Mutating a minibinder against ATP synthase subunit F

The starting design was a helical minibinder of 85 residues, which laid its first two helices against ATP synthase subunit F from Bacillota. All structures and binding effects described here were computed rather than measured.

Target sequence: MKMYLISDNIDTQIGMRLVGIDGCVAHDSETITAEIKKAVNDPELGILIFTEKAAAMVKEYLNHLKITLHTPLIIEIPDRHGSRDIANSINNMVQESIGLKL

Starting design: SSRYKELAAIHFHAILKEDEPPEIAIKQAKQLIEFFKKLKEEARDDPEAQKLISIFIKGAEFILKKREAGEKVTLEAVARFLASQ

Here is the predicted structure of the unmutated complex.
């Protein structure tokens, strides 16, 4: 089962790659839409991940897909500013989610 | 085993963001349960992963129950629930 990221920024794409999640960087709705169409036609894709900014550029289309598609699971992650160390951002998400110190 | 923790953290963080309509939020919790069940089957030769993914399934089921009841569920509440498993 595969996961794929569509990101509005390079830092998120690099950080997700460090945890084994493939992805692309896209800055406009046409590019994002093309990536979505490729992704939803991949029968091995289980989860499609967006940064919030990327999702916002295709909001109506994405909301339609969230309702109509059985697969993939479509989720959005926060766009994090200022971090030059995406690995630390991923570690913080892990600690926030499964650590007892949230 | 840390790969599964990182994956679960990403998914719980993502589906617990606010602003999704209730219908979509419930569907996402159901989809996450199915994802973890399939991940558990793929990890059938790894007993540590099996145990950990079973806890993640319980976390996703906790989210689903809260959302079906019309209740908000926070990342902190899920983290506490998972820690008690």
């Amino acid at each position: 089962m595969k996961m794929y990221l569509i990101s509005d920024n390079i830092d998120t794409q690099i950080g997700m790659r460090l945890v084994g999640i493939d992805g692309c960087v896209a800055h406009d709705s046409e590019t994002i839409t093309a990536e979505i169409k490729k992704a939803v036609n991949d029968p091995e894709l289980g989860i499609l991940i967006f940064t919030e900014k990327a999702a916002a550029m295709v909001k109506e289309y994405l909301n339609h897909l969230k309702i109509t598609l059985h697969t993939p699971l479509i989720i959005e992650i926060p766009d994090r500013h200022g971090s030059r160390d995406i690995a630390n951002s991923i570690n913080n998400m892990v600690q926030e989610s499964i650590g007892l110190k949230l | 085993s840390s790969r599964y923790k990182e994956l679960a953290a990403i998914h719980f963080h993502a589906i617990l963001k606010e602003d999704e309509p209730p219908e979509i939020a419930i569907k996402q919790a159901k989809q996450l349960i199915e994802f973890f069940k399939k991940l558990k089957e793929e990890a059938r030769d790894d007993p540590e992963a099996q145990k950990l993914i079973s806890i993640f399934i319980k976390g996703a089921e906790f989210i689903l129950k809260k959302r079906e009841a019309g209740e908000k569920v926070t990342l902190e509440a899920v983290a506490r629930f998972l820690a008690s498993q």

On binder helix 1, L7, I10, H11 and A14 covered a hydrophobic surface that included target M3, M16, I47 and I75. On helix 2, L32 and F35 extended this packing, while K27, Q28 and Q31 hydrogen-bonded to the target backbone. Each variant below mutated the parent sequence, meaning the best binder up to that point.

1. According to the prediction, I10->K, K27->R, Q31->E and A83->P made the binder worse at holding the target. I10 had rested on target M16, so lysine probably brought charge into a nonpolar patch. The variant could not be placed reliably, and no single mutation could be blamed.

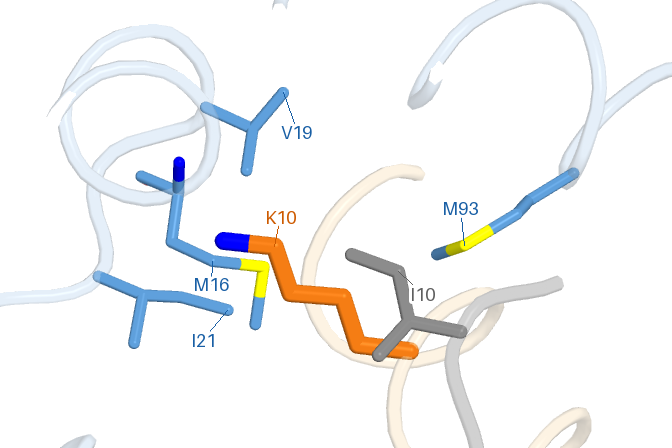
I10->K overlaid on the parent's pose, with the old side chain gray, the new one orange, and target M16, V19, I21 and M93 blue. Only one of the repeated predictions is pictured each time, with dashes for its possible hydrogen bonds; the text goes by what most predictions agree on, which may be fewer bonds.

2. In terms of predicted binding, K5->R, I10->V, H11->R and E76->R were a step backward. H11 had lain against target I47 and I75, where arginine's charge may have been costly to bury, although no dependable structure emerged to show this.

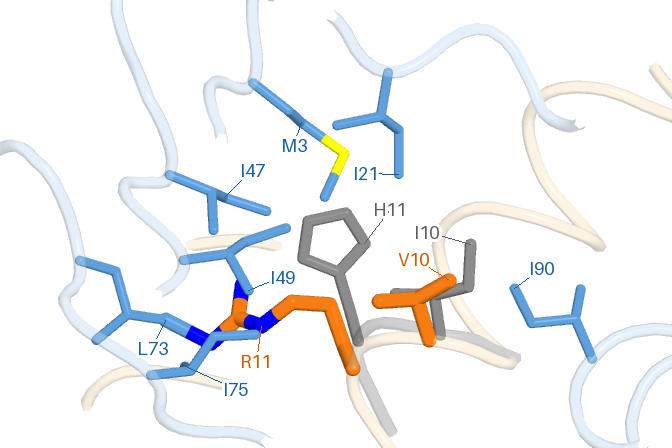
I10->V and H11->R with target M3, I21, I47 and I75.

3. Compared with the parent sequence, L32->E, E42->Q, L75->I and A83->G came out worse in the calculation. The binding geometry was unresolved, but L32 had packed against target L73, and a carboxylate would be a poor partner for that leucine.

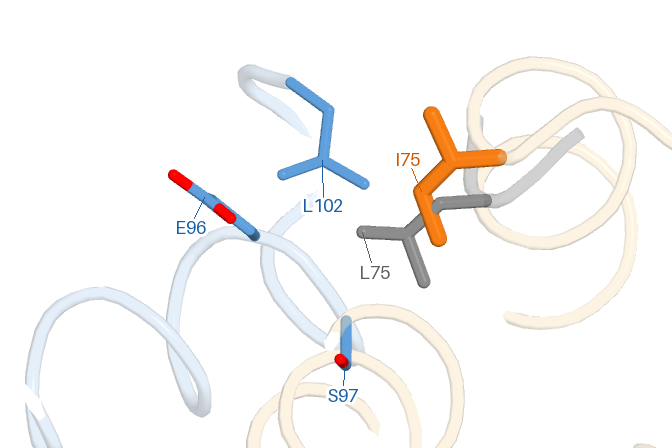
L75->I overlaid on the parent's pose, with target E96, S97 and L102.

4. Relative to the parent sequence, L7->T, A14->L and F35->K seemed to disfavor complex formation in the model. L7 had met target M3 and I21, and F35 target M1 and I47. Polar replacements plausibly weakened both hydrophobic contacts, though the new arrangement was uncertain.

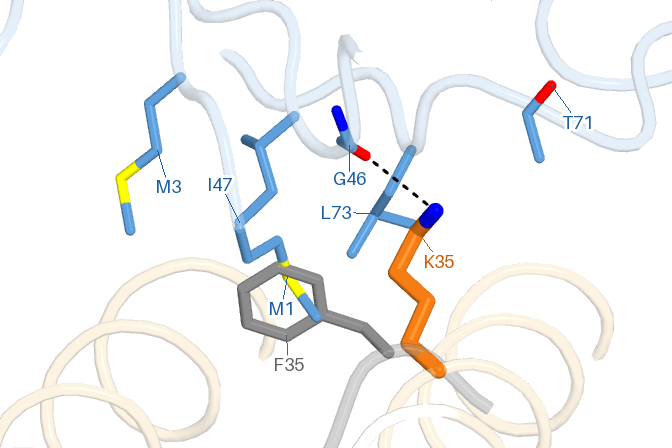
F35->K with target M1, M3, I47 and L73.

5. For A79->F, predicted binding persisted about unchanged. Alanine on helix 4 had grazed target S97 and G99. The larger ring lay against target E96, and binder E6 gained contact with target V19, but the extra packing brought no clear benefit and the mutation was set aside.

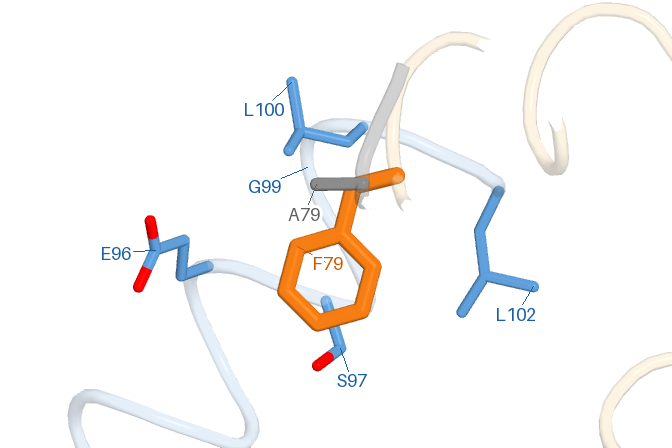
A79->F with target E96, S97 and G99.

6. Computed binding with I10->L held, and the parent sequence stayed. Leucine packed against target M16 as isoleucine had, suggesting that either aliphatic shape suited the site, although binder H11 lost its contact with target I75.

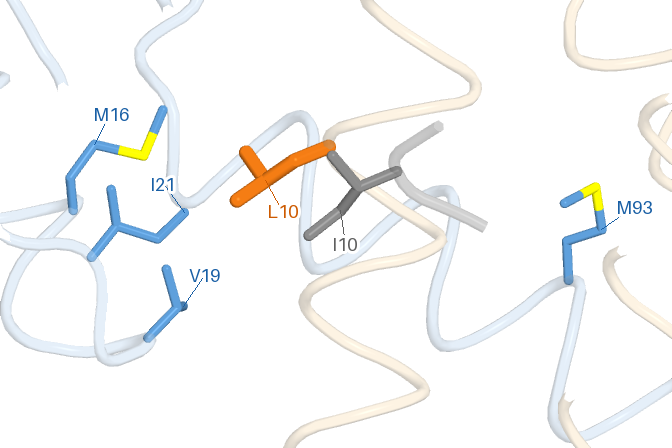
I10->L with target M16, V19, I21 and M93.

7. According to the prediction, E6->F, E20->S, I24->V and E76->I loosened the binder's hold. Binder E20 had formed a salt bridge with target K66, which I24 also touched. Neutral serine and shorter valine may have undermined that region, but their placement was unclear.

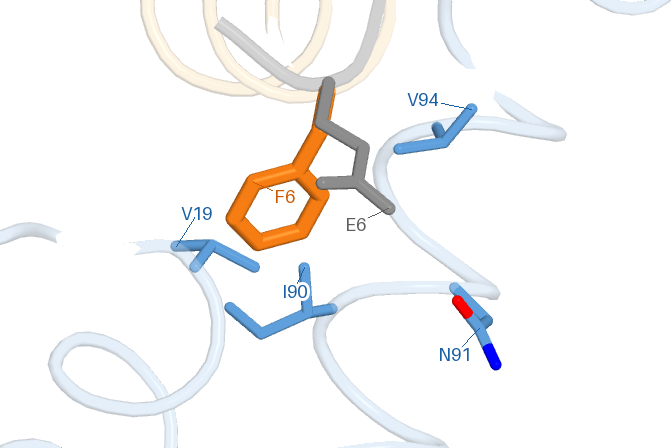
E6->F overlaid on the parent's pose, with target V19, I90 and V94.

8. In modelled binding, K5->Y, H11->Y, Q31->L and E76->M were a step back from the parent sequence. No trustworthy pose resulted. Leucine's side chain could not reproduce the hydrogen bond from Q31 to the backbone of target H70, and tyrosine may have crowded the space H11 had filled.

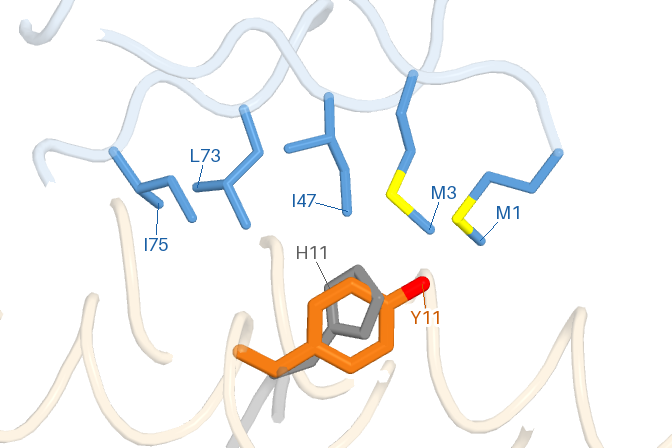
H11->Y with target M3, I47, L73 and I75.

9. Set against the parent sequence, I15->L, E20->S, Q28->M and E42->R were computed to bind worse. Q28 had both packed against target L73 and hydrogen-bonded to the backbone of target I74. Methionine could presumably supply only the packing, and serine could not keep E20's salt bridge, though the complex was poorly defined.

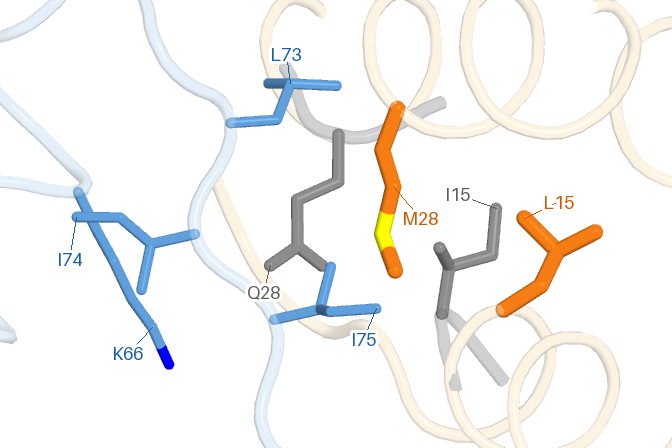
Q28->M and I15->L with target K66, L73, I74 and I75.

10. Relative to the parent sequence, K5->V, A9->V and Q28->R were predicted to disfavor the complex. A9 had sat against target V94, perhaps with little room for branching, and arginine may have been too long for Q28's backbone bond. The model was too uncertain to confirm either idea.

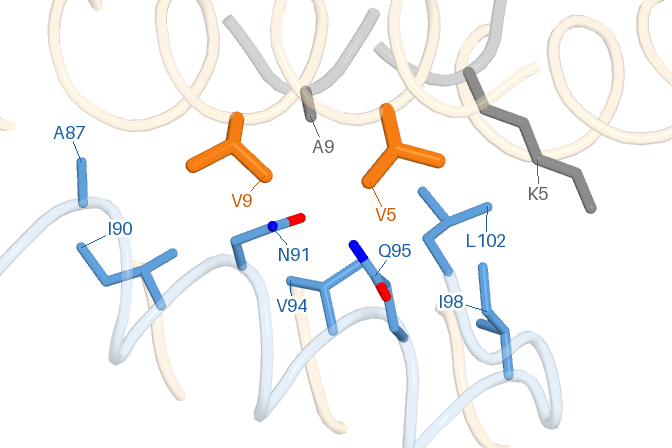
A9->V and K5->V with target I90, N91, V94 and I98.

11. For F12->M, A14->K, E20->M and K27->R, expected binding deteriorated. A14 had faced target I75, an unlikely partner for lysine, and K27 had hydrogen-bonded to the backbone of target K66, I67 and L69. What replaced those contacts could not be established.

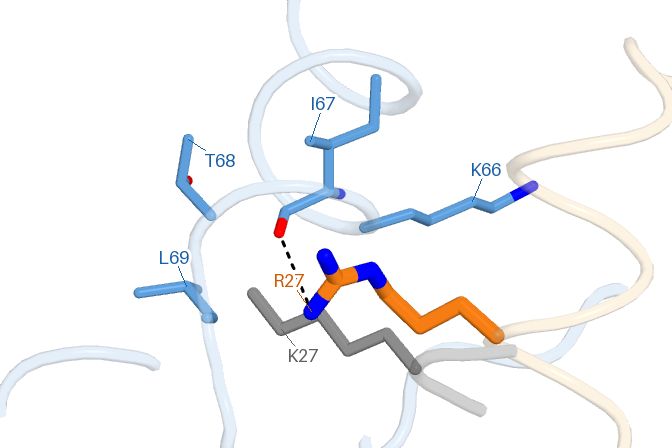
K27->R with target K66, I67, T68 and L69.

12. Predicted binding with K5->R, L7->I, K72->E and A79->F improved, and this variant became the parent sequence. Where K5 had lacked a steady partner, R5 lay against target V94 and I98. I7 kept contact with target M3 but not I21, and binder E6 reached target V19. F79 only brushed target M93 and S97, and position 72 still made no lasting contact. The gain could not be assigned to one mutation.

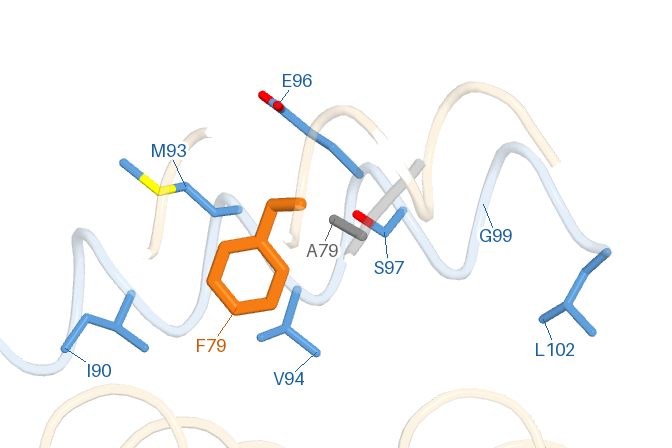
A79->F with target M93, V94, E96 and S97.

13. According to the prediction, A14->V, Q31->S and F56->M made the binder far worse at holding the target. Serine was probably too short to reach the backbone of target H70 as Q31 had, and valine may have crowded target I75. No convincing complex was available to check.

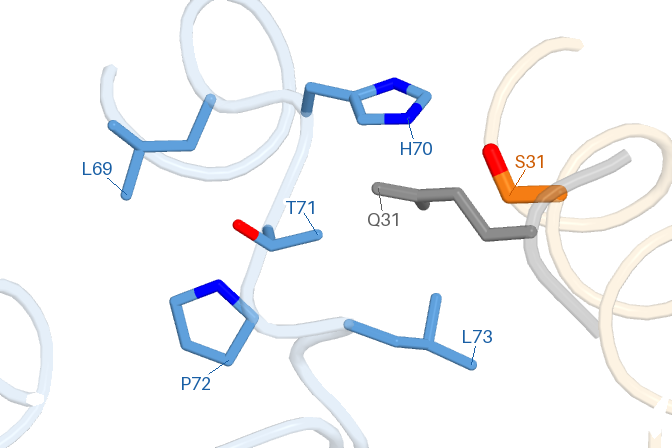
Q31->S with target L69, H70, P72 and L73.

14. In terms of computed binding, R5->K was neither a gain nor a loss, and was not kept. Lysine touched target L102 instead of V94 and I98, while binder H13 and F79 picked up target I86 and I90, respectively. Arginine therefore appeared dispensable to the earlier gain.

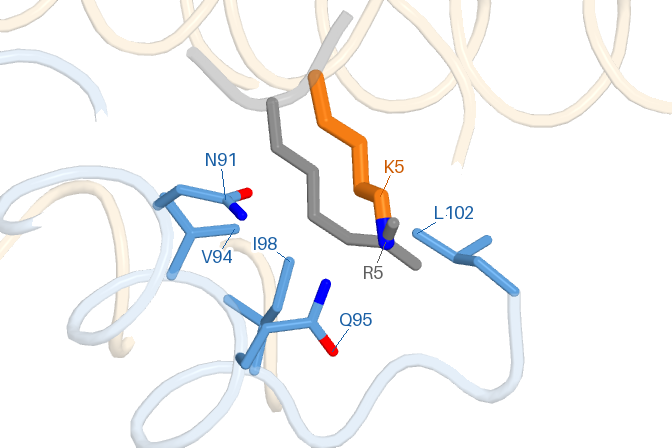
R5->K with target V94, I98 and L102.

15. Compared with the parent sequence, S2->E, Q28->K and Q31->R came out far worse in the prediction. Both glutamines had bonded to the target backbone while flanking target L73. Longer, positively charged side chains may have spoiled that fit, though their positions remained unknown.

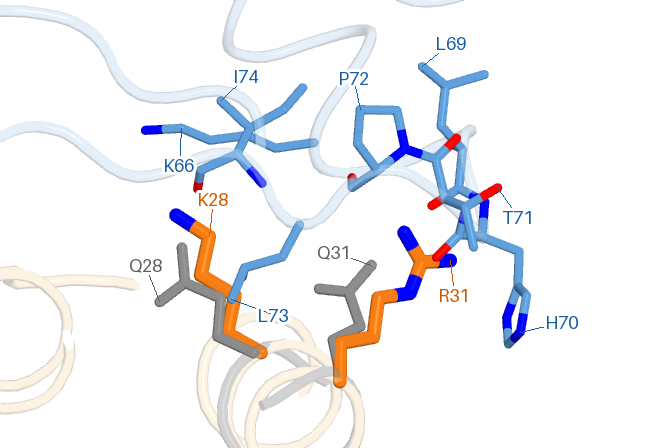
Q31->R and Q28->K overlaid on the parent's pose, with target H70, L73 and I74.

16. Relative to the parent sequence, I7->V, A14->P, F35->W and A83->K seemed to disfavor the modelled complex, which had no clear geometry. Proline could have distorted helix 1, and tryptophan could have overfilled F35's site on target M1, M3 and I47. Lysine also added charge where A83 had met target L100.

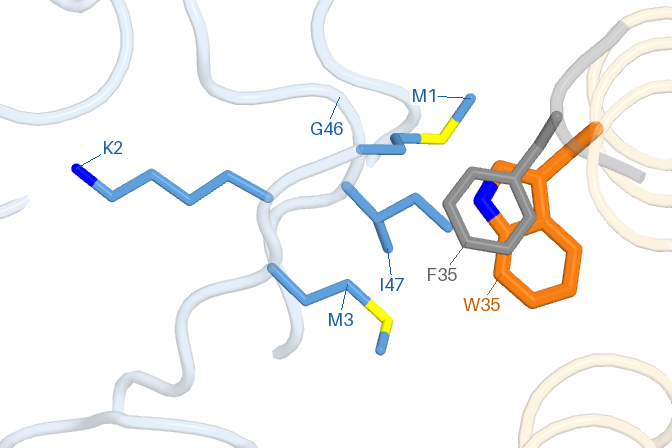
F35->W with target M1, M3, G46 and I47.

17. For R3->W, computed binding deteriorated. Arginine had only skimmed target V19 and G20, and tryptophan could not be located with confidence, so the contacts did not explain the loss.

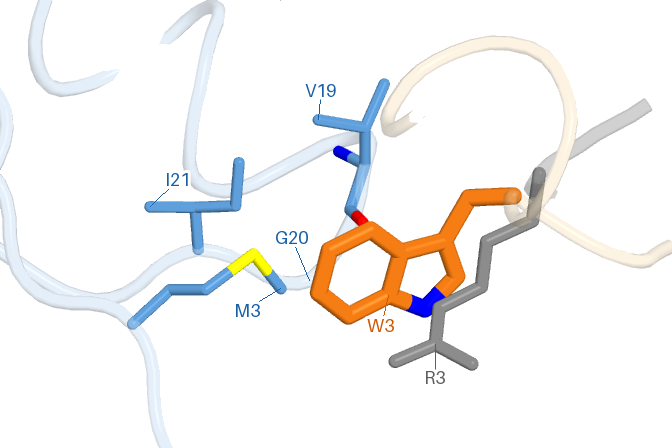
R3->W overlaid on the parent's pose, with target V19, G20 and I21.

18. Modelled binding with R5->K, K38->N and A49->G improved, and all three were carried forward. K5 retained contact with target I98 but not V94, N38 lay against target M1 as lysine had, and position 49 still had no steady target partner. These contacts offered no clear reason for the gain.

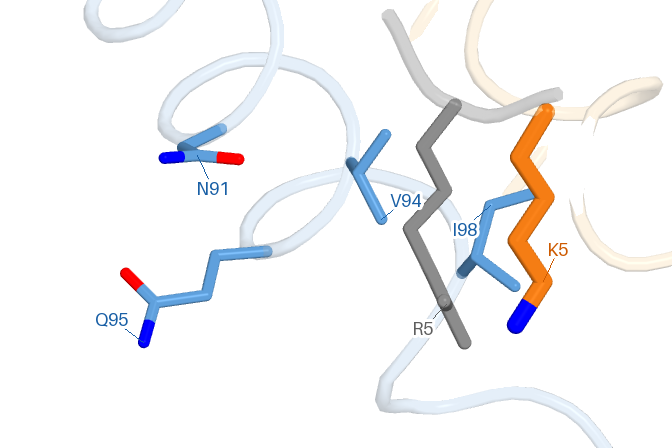
R5->K with target N91, V94, Q95 and I98.

19. According to the prediction, H11->I made the binder far better at holding the target, and it was kept. Histidine had touched target M3, I47 and I75, whereas isoleucine packed against M3 and I47. Binder Q31 gained a hydrogen bond to the backbone of target L69, and binder K5 lost target I98. Isoleucine probably suited this hydrophobic patch because it avoided burying histidine's polar nitrogens.

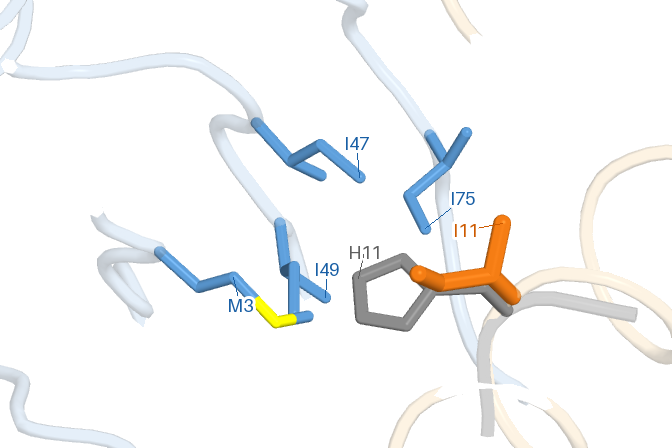
H11->I with target M3, I47, I49 and I75.

Variant 19 was the best overall, carrying L7->I, H11->I, K38->N, A49->G, K72->E and A79->F. It was predicted to bind far better than the starting design, with a confidently modelled interface.

Final design: SSRYKEIAAIIFHAILKEDEPPEIAIKQAKQLIEFFKNLKEEARDDPEGQKLISIFIKGAEFILKKREAGEEVTLEAVFRFLASQ

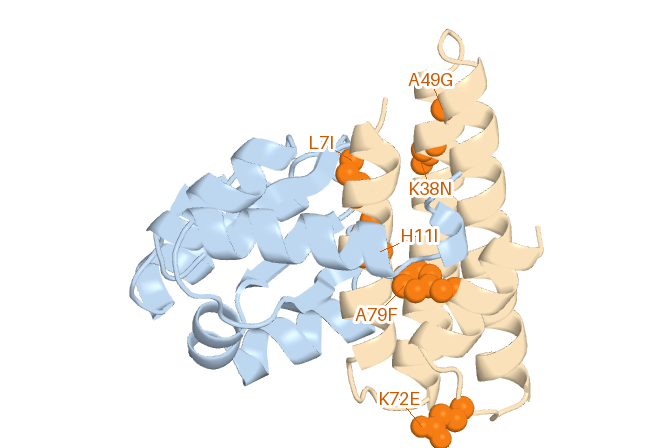
The final complex, with the target pale blue, the binder pale orange and side chains that differ from the start as orange spheres.

The predictions favored a nonpolar binder face over target M3, M16, I47, L73 and I75: aliphatic residues at binder positions 7, 10, 11 and 32, alanine at 14 and phenylalanine at 35. Isoleucine at 11 gave the only gain isolated to one mutation, while position 10 accepted isoleucine or leucine, and position 5 lysine or arginine. Beside this face, the favored designs kept K27, Q28 and Q31 for hydrogen bonds to the target backbone, and E20 for its salt bridge to target K66.

The predictions argued against putting charge into the nonpolar face, enlarging binder A14 or replacing those polar anchors, although that evidence came from combined mutations. Tryptophan at binder position 3 was unfavorable by itself. Added contact alone did not ensure better predicted binding, and matching each side chain to the chemistry of its patch appeared to matter more.